Client: A tryptophan sits among the helices on this face of the target, with phenylalanines close by. What protein is it part of?

Consultant: A response regulator from Desulfomonile tiedjei with CheY-like receiver, AAA-type ATPase and DNA-binding domains, of which our sequence may be just one domain. Every structure and binding outcome here is computed, with none measured.

Client: The target sequence is: MDDQSILEHKRLLVVDDEADVLDIIKEQFPNTIVITGQTFETALELIENENFDLAILDIMGVNGFELLKSCRARHLPAAMLTARAINVESINEAIREGAVSFLPKEELGRLPELVAEILTELEQGRTHWAKLFERFGSYFKNKLGITWKNLEKPQYPGYY

The starting design, a three-helix minibinder, is: MTLLEEFKKEFEGLPGSQLRIFLFFFEAVLREFEAREDNEDDEEIIKFIKDLIEIVEELIANQ

Predicted complex (target, then binder):
Amino acid sequence: MDDQSILEHKRLLVVDDEADVLDIIKEQFPNTIVITGQTFETALELIENENFDLAILDIMGVNGFELLKSCRARHLPAAMLTARAINVESINEAIREGAVSFLPKEELGRLPELVAEILTELEQGRTHWAKLFERFGSYFKNKLGITWKNLEKPQYPGYY
Amino acid sequence: MTLLEEFKKEFEGLPGSQLRIFLFFFEAVLREFEAREDNEDDEEIIKFIKDLIEIVEELIANQ
Repeated sequence: MDDQSILEHKRLLVVDDEADVLDIIKEQFPNTIVITGQTFETALELIENENFDLAILDIMGVNGFELLKSCRARHLPAAMLTARAINVESINEAIREGAVSFLPKEELGRLPELVAEILTELEQGRTHWAKLFERFGSYFKNKLGITWKNLEKPQYPGYY
Repeated sequence: MTLLEEFKKEFEGLPGSQLRIFLFFFEAVLREFEAREDNEDDEEIIKFIKDLIEIVEELIANQ
């Protein structure tokens, strides 16, 4: 089933400090307006002055957590682009700041499928995963004695 | 119903992008437990986390 028609006429912001990554991503989205930023400052200017349907933020290379805060302030949904080897603290920070999902850098060729899925879900407005995530944080704290402050209290899902 | 079955039921209601949040999370937690030198007492929780990962991966694959 091809449900990628939702990508047509969308505007995506993609932020990564590696030009090769940005080039690969732009090639994946022939029917979508993809605007790229390679630096924190360029990305921040874009977030504040243009409209987007979704931001895709590299978590490590461009101060992605601060960009995520700016996206949240502008009600711009943001997904974090990251390696699968991300640590728990970074996941919790992204969730606390309102990230709507995580996208694997190891699978850039699947981004159109994954982004279409995110956009579809945002139109539907579903939110119950945050409560389930909070339960896992509580379970791991209680069972294991782990005091990951960020793990036990996700702020809320970041969809708009 | 077991705890795993309870969580599987909750996961069945989630779309793939949300299941991916949990997959990233469970894999990160697993790596933390497996990195512990003295993890013999953690065998039960490591198995539980691995079972959760398998459930989430199966559900993503069935999307």

Taking it as the baseline, what does F24Q do?

Consultant: Binder Phe24, in the second helix, lies against the target's Thr82, Arg84, Ile86, Phe102 and Pro104. With glutamine, predicted affinity falls. The model cannot place this variant reliably, so its contacts are unknown, but a polar amide is probably a poor substitute for a ring in this largely nonpolar pocket.

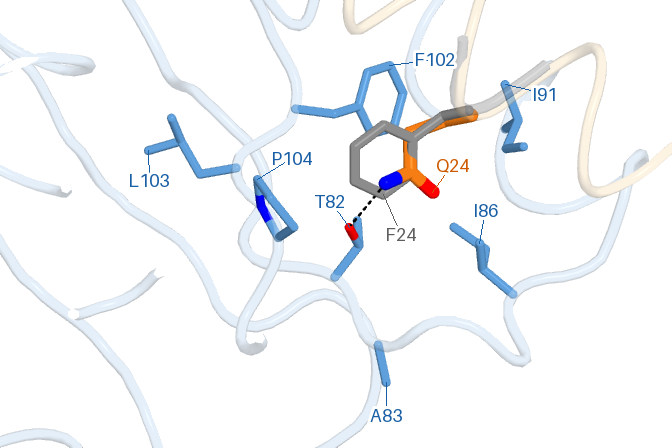
F24Q near target Ile86, Phe102 and Pro104, with the old side chain gray, the new one orange and target residues blue. Throughout, dashed lines are the polar contacts of just the one model drawn; the description keeps to bonds found in a majority of the models.

Client: What about G16K, at the start of that helix?

Consultant: Gly16 hydrogen-bonds through its backbone to target Glu117. Predicted affinity is essentially unchanged. Lysine forms a salt bridge with Glu117, but binder Ser17 loses its backbone bond to that glutamate, so the changes may cancel. We keep glycine.

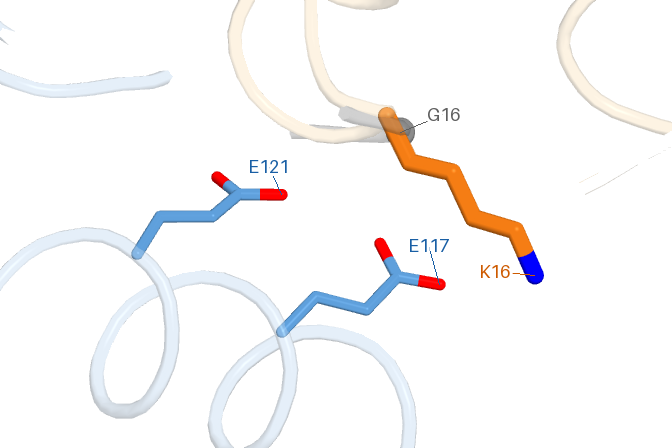
G16K with target Glu117 and Glu121.

Client: And S17E, next door?

Consultant: Ser17 makes backbone hydrogen bonds to the target's Ser101, Glu117 and Glu121, and its side chain also bonds to Glu121. This variant is expected to be a much weaker binder. No dependable bound structure emerges. Presumably a long, negative side chain is unwelcome between target glutamates.

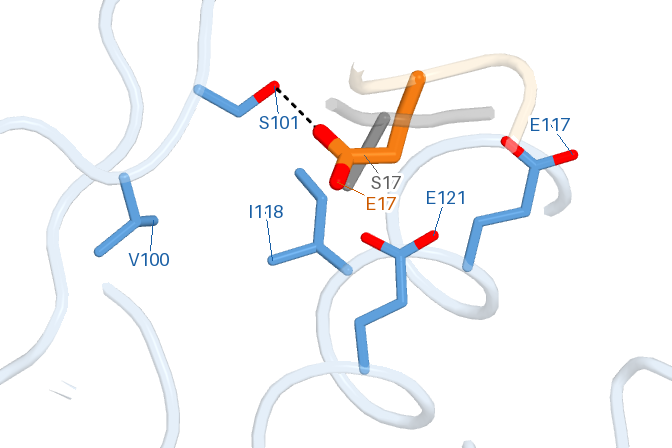
S17E with target Ser101, Glu117, Ile118 and Glu121.

Client: How does the shorter acid, S17D, compare with the baseline?

Consultant: It replaces the same hydrogen-bonding serine, and predicted affinity decreases. Aspartate touches target Glu117, Ile118 and Glu121, but the hydrogen bonds are gone and its charge sits close to that of Glu121. Both acids fit the idea that this spot suits a small, neutral hydrogen-bond donor. Ser17 stays.

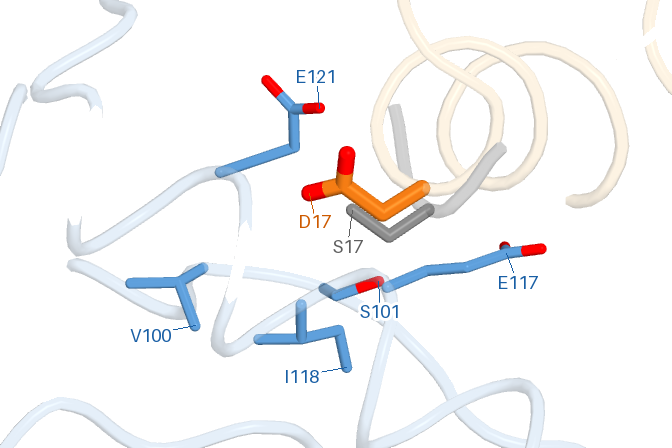
S17D beside target Glu117, Ile118 and Glu121.

Client: What happens with Q18S and F25Y together?

Consultant: Both are in the second helix, where Gln18 rests on the target's tryptophan, Trp129, and Phe25 meets Ile91 and Phe133. The predicted effect is positive, and this becomes the baseline. Ser18 still touches Trp129, while Tyr25 keeps the old partners and adds target Phe140, which binder Phe26 now reaches too. Broader aromatic packing may help, though neither mutation can be credited separately.

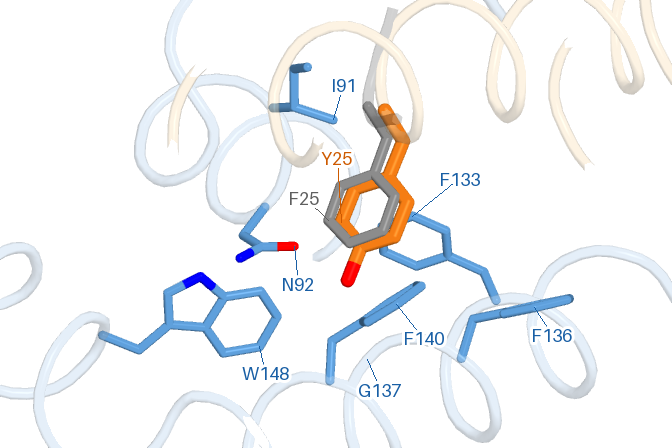
F25Y with target Ile91, Phe133 and Phe140.

Client: Over in the first helix, what does F7Y do?

Consultant: Phe7 lies on target Leu132 and Phe136. The variant is more likely to bind, by the model, so Tyr7 is carried forward. The ring keeps the same partners, and its own contacts do not explain the gain. Elsewhere, binder Ser18 gains a hydrogen bond to Glu121 and Phe22 meets Trp129, while a few other contacts lapse.

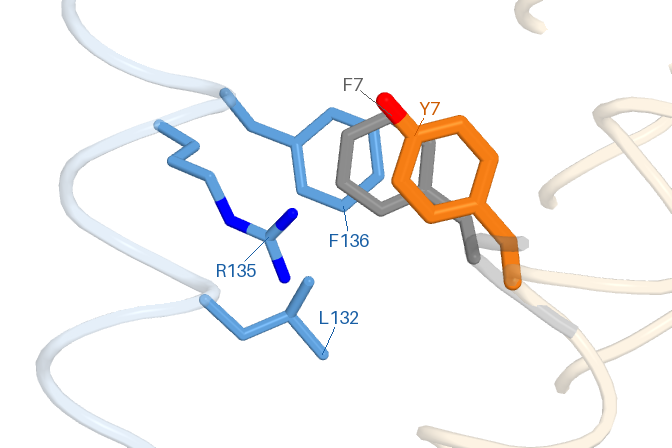
F7Y with target Leu132, Arg135 and Phe136.

Client: And F11Q, one turn along?

Consultant: Phe11 also covers target Leu132 and Phe136. Here predicted affinity falls sharply. Glutamine holds on to Leu132 but loses Phe136, and binder Leu14 comes away from Trp129. The ring seems to seal a hydrophobic patch that an amide cannot, so it stays.

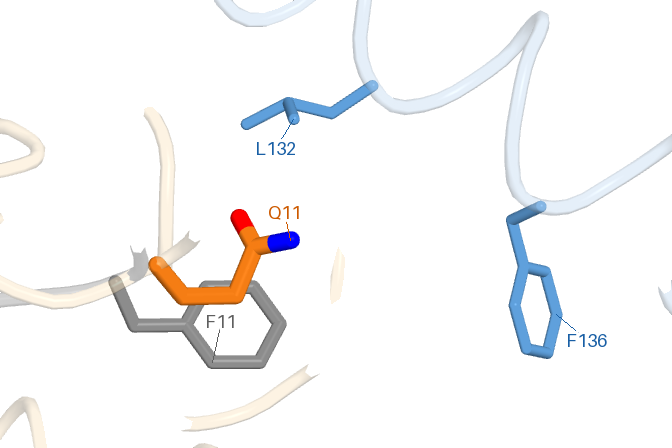
F11Q with target Leu132 and Phe136.

Client: What comes of pairing Y25W with I49Y?

Consultant: In this baseline, Tyr25 touches target Phe133 and Phe140, and Ile49, in the third helix, also touches Phe140. The predicted effect is strongly negative. Trp25 meets Ile91, Phe133 and Trp148 and hydrogen-bonds to Asn92, while Tyr49 finds no lasting partner. Both positions lose Phe140, as does binder Val29. The extra bulk may disrupt packing there, but either mutation could be responsible, and neither is kept.

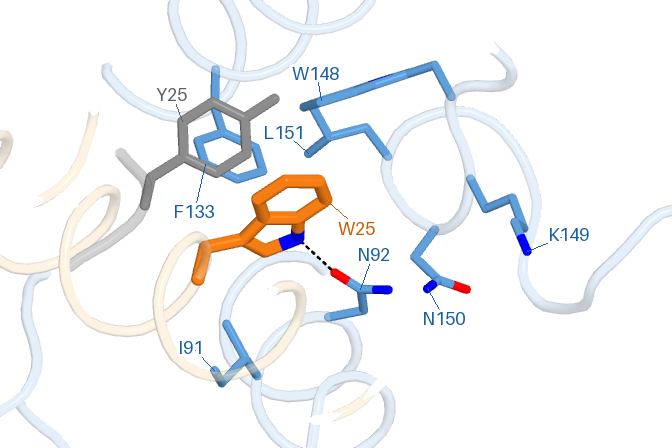
Y25W with target Ile91, Asn92, Phe133 and Trp148.

Client: What about P15G, in the loop between the first two helices?

Consultant: Pro15 sits against target Glu121 and Thr127. Predicted affinity rises, and Gly15 joins the baseline. Glycine itself only grazes Glu121, but its binder neighbors engage: Gly13 makes a backbone hydrogen bond to Thr127, Leu14 touches that threonine, and Gly16 makes a backbone bond to Glu121, although Ser18 loses its bond there. Removing proline's rigid ring probably lets the loop settle against the target.

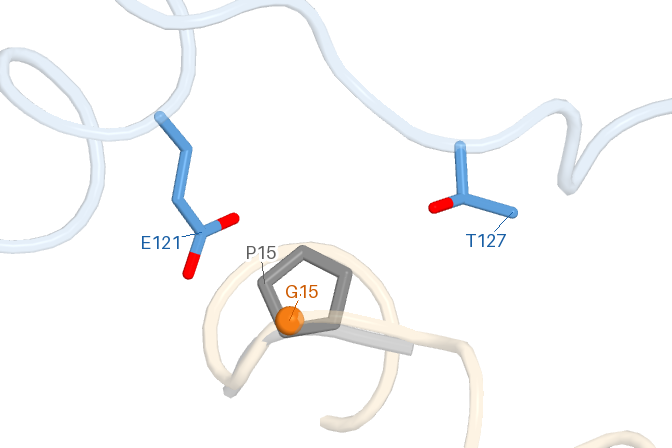
P15G with target Glu121 and Thr127.

Client: How does A28V fare?

Consultant: Ala28, in the second helix, faces target Asn87 and Val88. With valine, the design is far less likely to bind, by the model. It adds contacts with Ile86 and Ile91, yet further up the helix Ser17 loses its bond to target Ser101, Ser18 its bond to Arg126, and Ile21 its contact with Ile95. The branched side chain may wedge the helix out of position, so alanine stays.

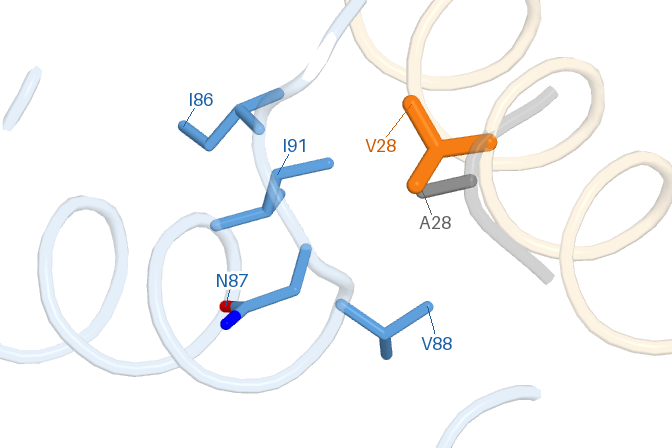
A28V with target Ile86, Asn87, Val88 and Ile91.

Client: What if position 7 goes back, with Y7F?

Consultant: Tyr7 still lies on target Leu132 and Phe136. Predicted affinity hardly moves. Phenylalanine keeps both and also touches Arg135. Either ring appears to serve in this background, which cautions against crediting the earlier gain to the hydroxyl itself. The baseline retains tyrosine.

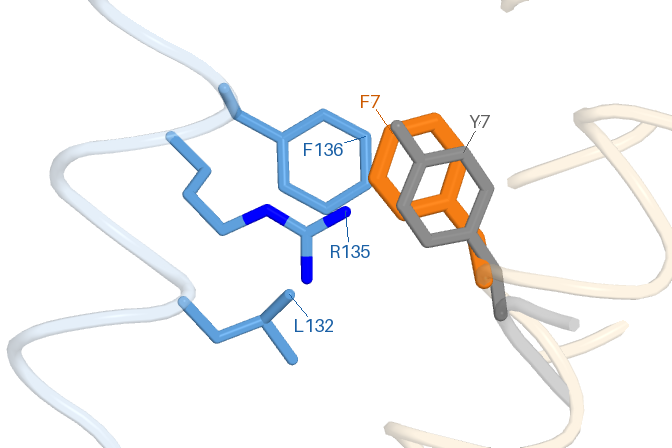
Y7F with target Leu132, Arg135 and Phe136.

Client: And E10L, in the same helix?

Consultant: Glu10 touches target Leu132 and forms a salt bridge with Arg135. The predicted effect is neutral. Leucine keeps the Leu132 contact without the bridge, suggesting that this charge pair adds little, or that nonpolar contact compensates. Glu10 remains.

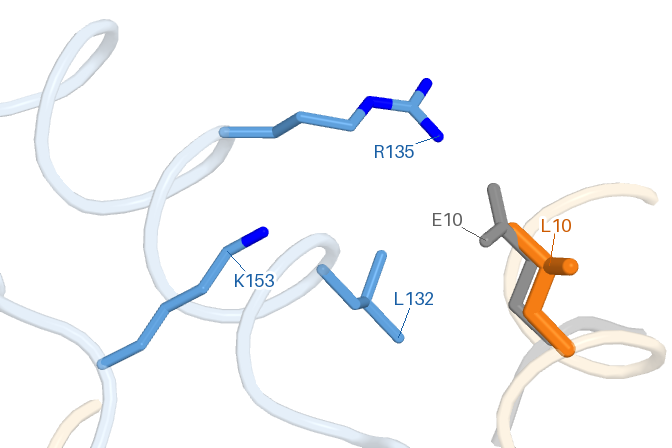
E10L with target Leu132, Arg135 and Lys153.

Client: What does S18L do?

Consultant: Ser18 now hydrogen-bonds to target Arg126 and touches Trp129. The variant is expected to bind about as well as the baseline. Leucine rests against both residues, while binder Leu14 loses Trp129. Packing may simply stand in for the hydrogen bond, and serine is retained.

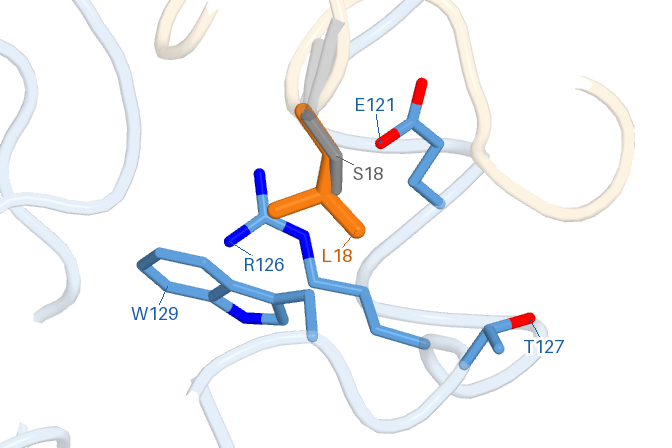
S18L with target Arg126 and Trp129.

Client: Back at position 24, what about F24V?

Consultant: Phe24 still spans target Thr82, Arg84, Ile86, Phe102 and Pro104. Predicted affinity decreases. Of those partners valine keeps only Phe102, while adding Ile91, and a new salt bridge from binder Arg20 to target Glu107 does not make up the difference. Taken with the glutamine result, this suggests the pocket needs a side chain that is large as well as nonpolar. Phe24 stays.

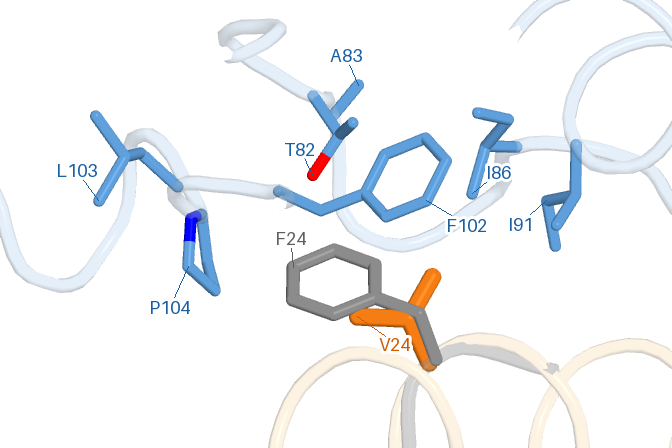
F24V with target Thr82, Ile86, Ile91, Phe102 and Pro104.

Client: And Q63Y, at the binder's C-terminus?

Consultant: Gln63 only brushes target Glu117. The tyrosine variant is expected to be a weaker binder. Its ring lies against Glu117, and binder Arg36 gains a hydrogen bond to the backbone of target Leu144. These added contacts do not account for the decline, and we keep glutamine.

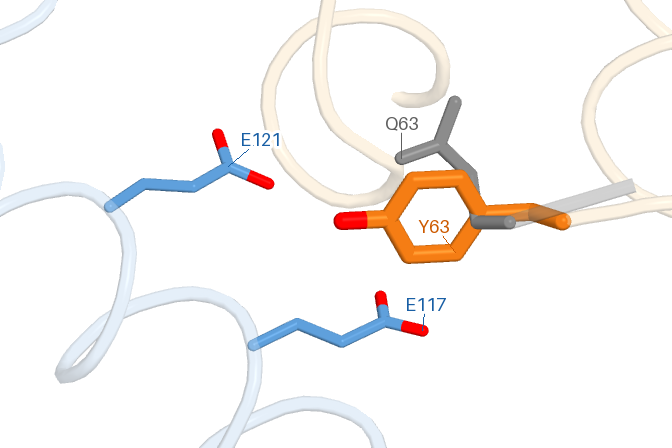
Q63Y with target Glu117 and Glu121.

Client: How about Y25N?

Consultant: Tyr25 sits among target Ile91, Phe133 and Phe140. Predicted affinity falls steeply. Asparagine reaches only Phe133, and binder Gly13 and Leu14 lose their hold on Thr127. A short polar group probably leaves this hydrophobic hollow underfilled, so tyrosine stays.

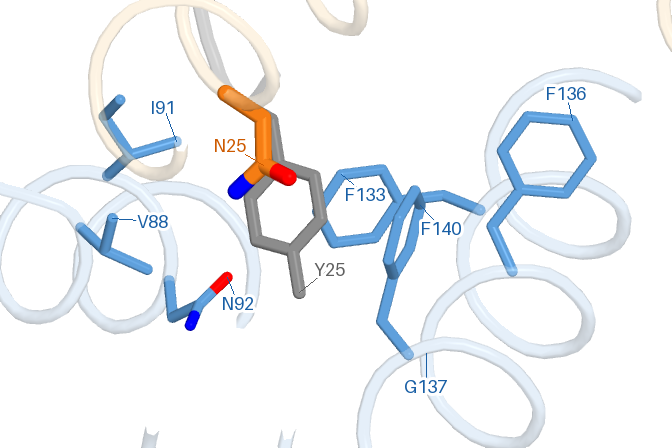
Y25N with target Ile91, Phe133 and Phe140.

Client: What does I45T do in the third helix?

Consultant: Ile45 has no persistent target contact in the current baseline. The variant is about equally likely to bind, by the model. Threonine just skims target Tyr139, Phe140 and Lys143, which fits a position at the margin of the interface. The mutation is not carried forward.

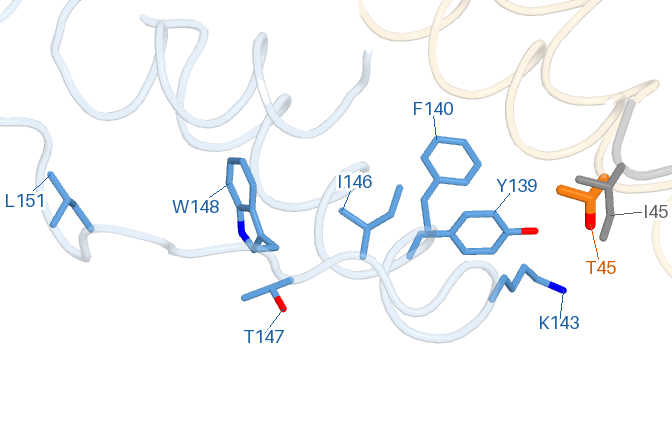
I45T near target Tyr139, Phe140 and Lys143.

Client: And E6N, in the first helix?

Consultant: Glu6 also lacks a regular partner on the target. Predicted affinity stays about level. Asparagine finds no partner either, so the charge here probably matters little, and the baseline stands.

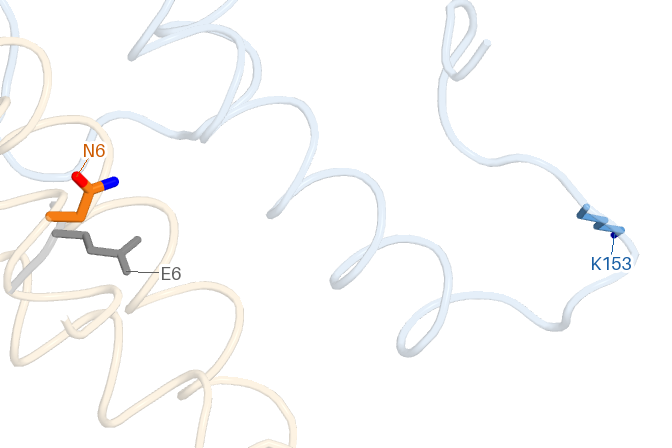
E6N with target Lys153.

Client: Which design comes out best overall?

Consultant: The one carrying F7Y, P15G, Q18S and F25Y. It is expected to be a much stronger binder than the starting design, and its interface is modelled with confidence.

Its sequence is: MTLLEEYKKEFEGLGGSSLRIFLFYFEAVLREFEAREDNEDDEEIIKFIKDLIEIVEELIANQ

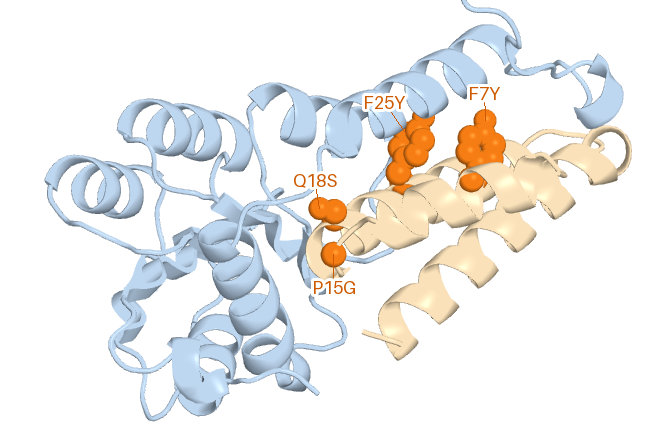
The whole final complex, with the target pale blue, the binder pale orange and side chains that differ from the start as orange spheres.

Client: So what does this target want from a binder?

Consultant: The predictions favor a hydrophobic, largely aromatic face that fits without crowding. On the binder, that means phenylalanine at 24 for the pocket around target Phe102 and Pro104, tyrosine at 25 toward Ile91, Phe133 and Phe140, and phenylalanine at 11 over Leu132 and Phe136, with either ring at 7. Binder Ile21, Phe22 and Phe26 complete that face in the modelled structure, though no variant changes them.

Elsewhere the predictions favor small binder residues: glycine at 15 so the loop can approach target Thr127, serine at 17 to hydrogen-bond around Glu117 and Glu121, and alanine at 28 against Asn87 and Val88. Positions 6, 10, 16, 18 and 45 tolerate the substitutions tried.

They disfavor acids at 17, amides in place of the rings at 11, 24 and 25, valine at 24 or 28, tyrosine at 63, and enlarging 25 and 49 together. An extra contact or salt bridge is no guarantee of higher predicted affinity, especially when it displaces others.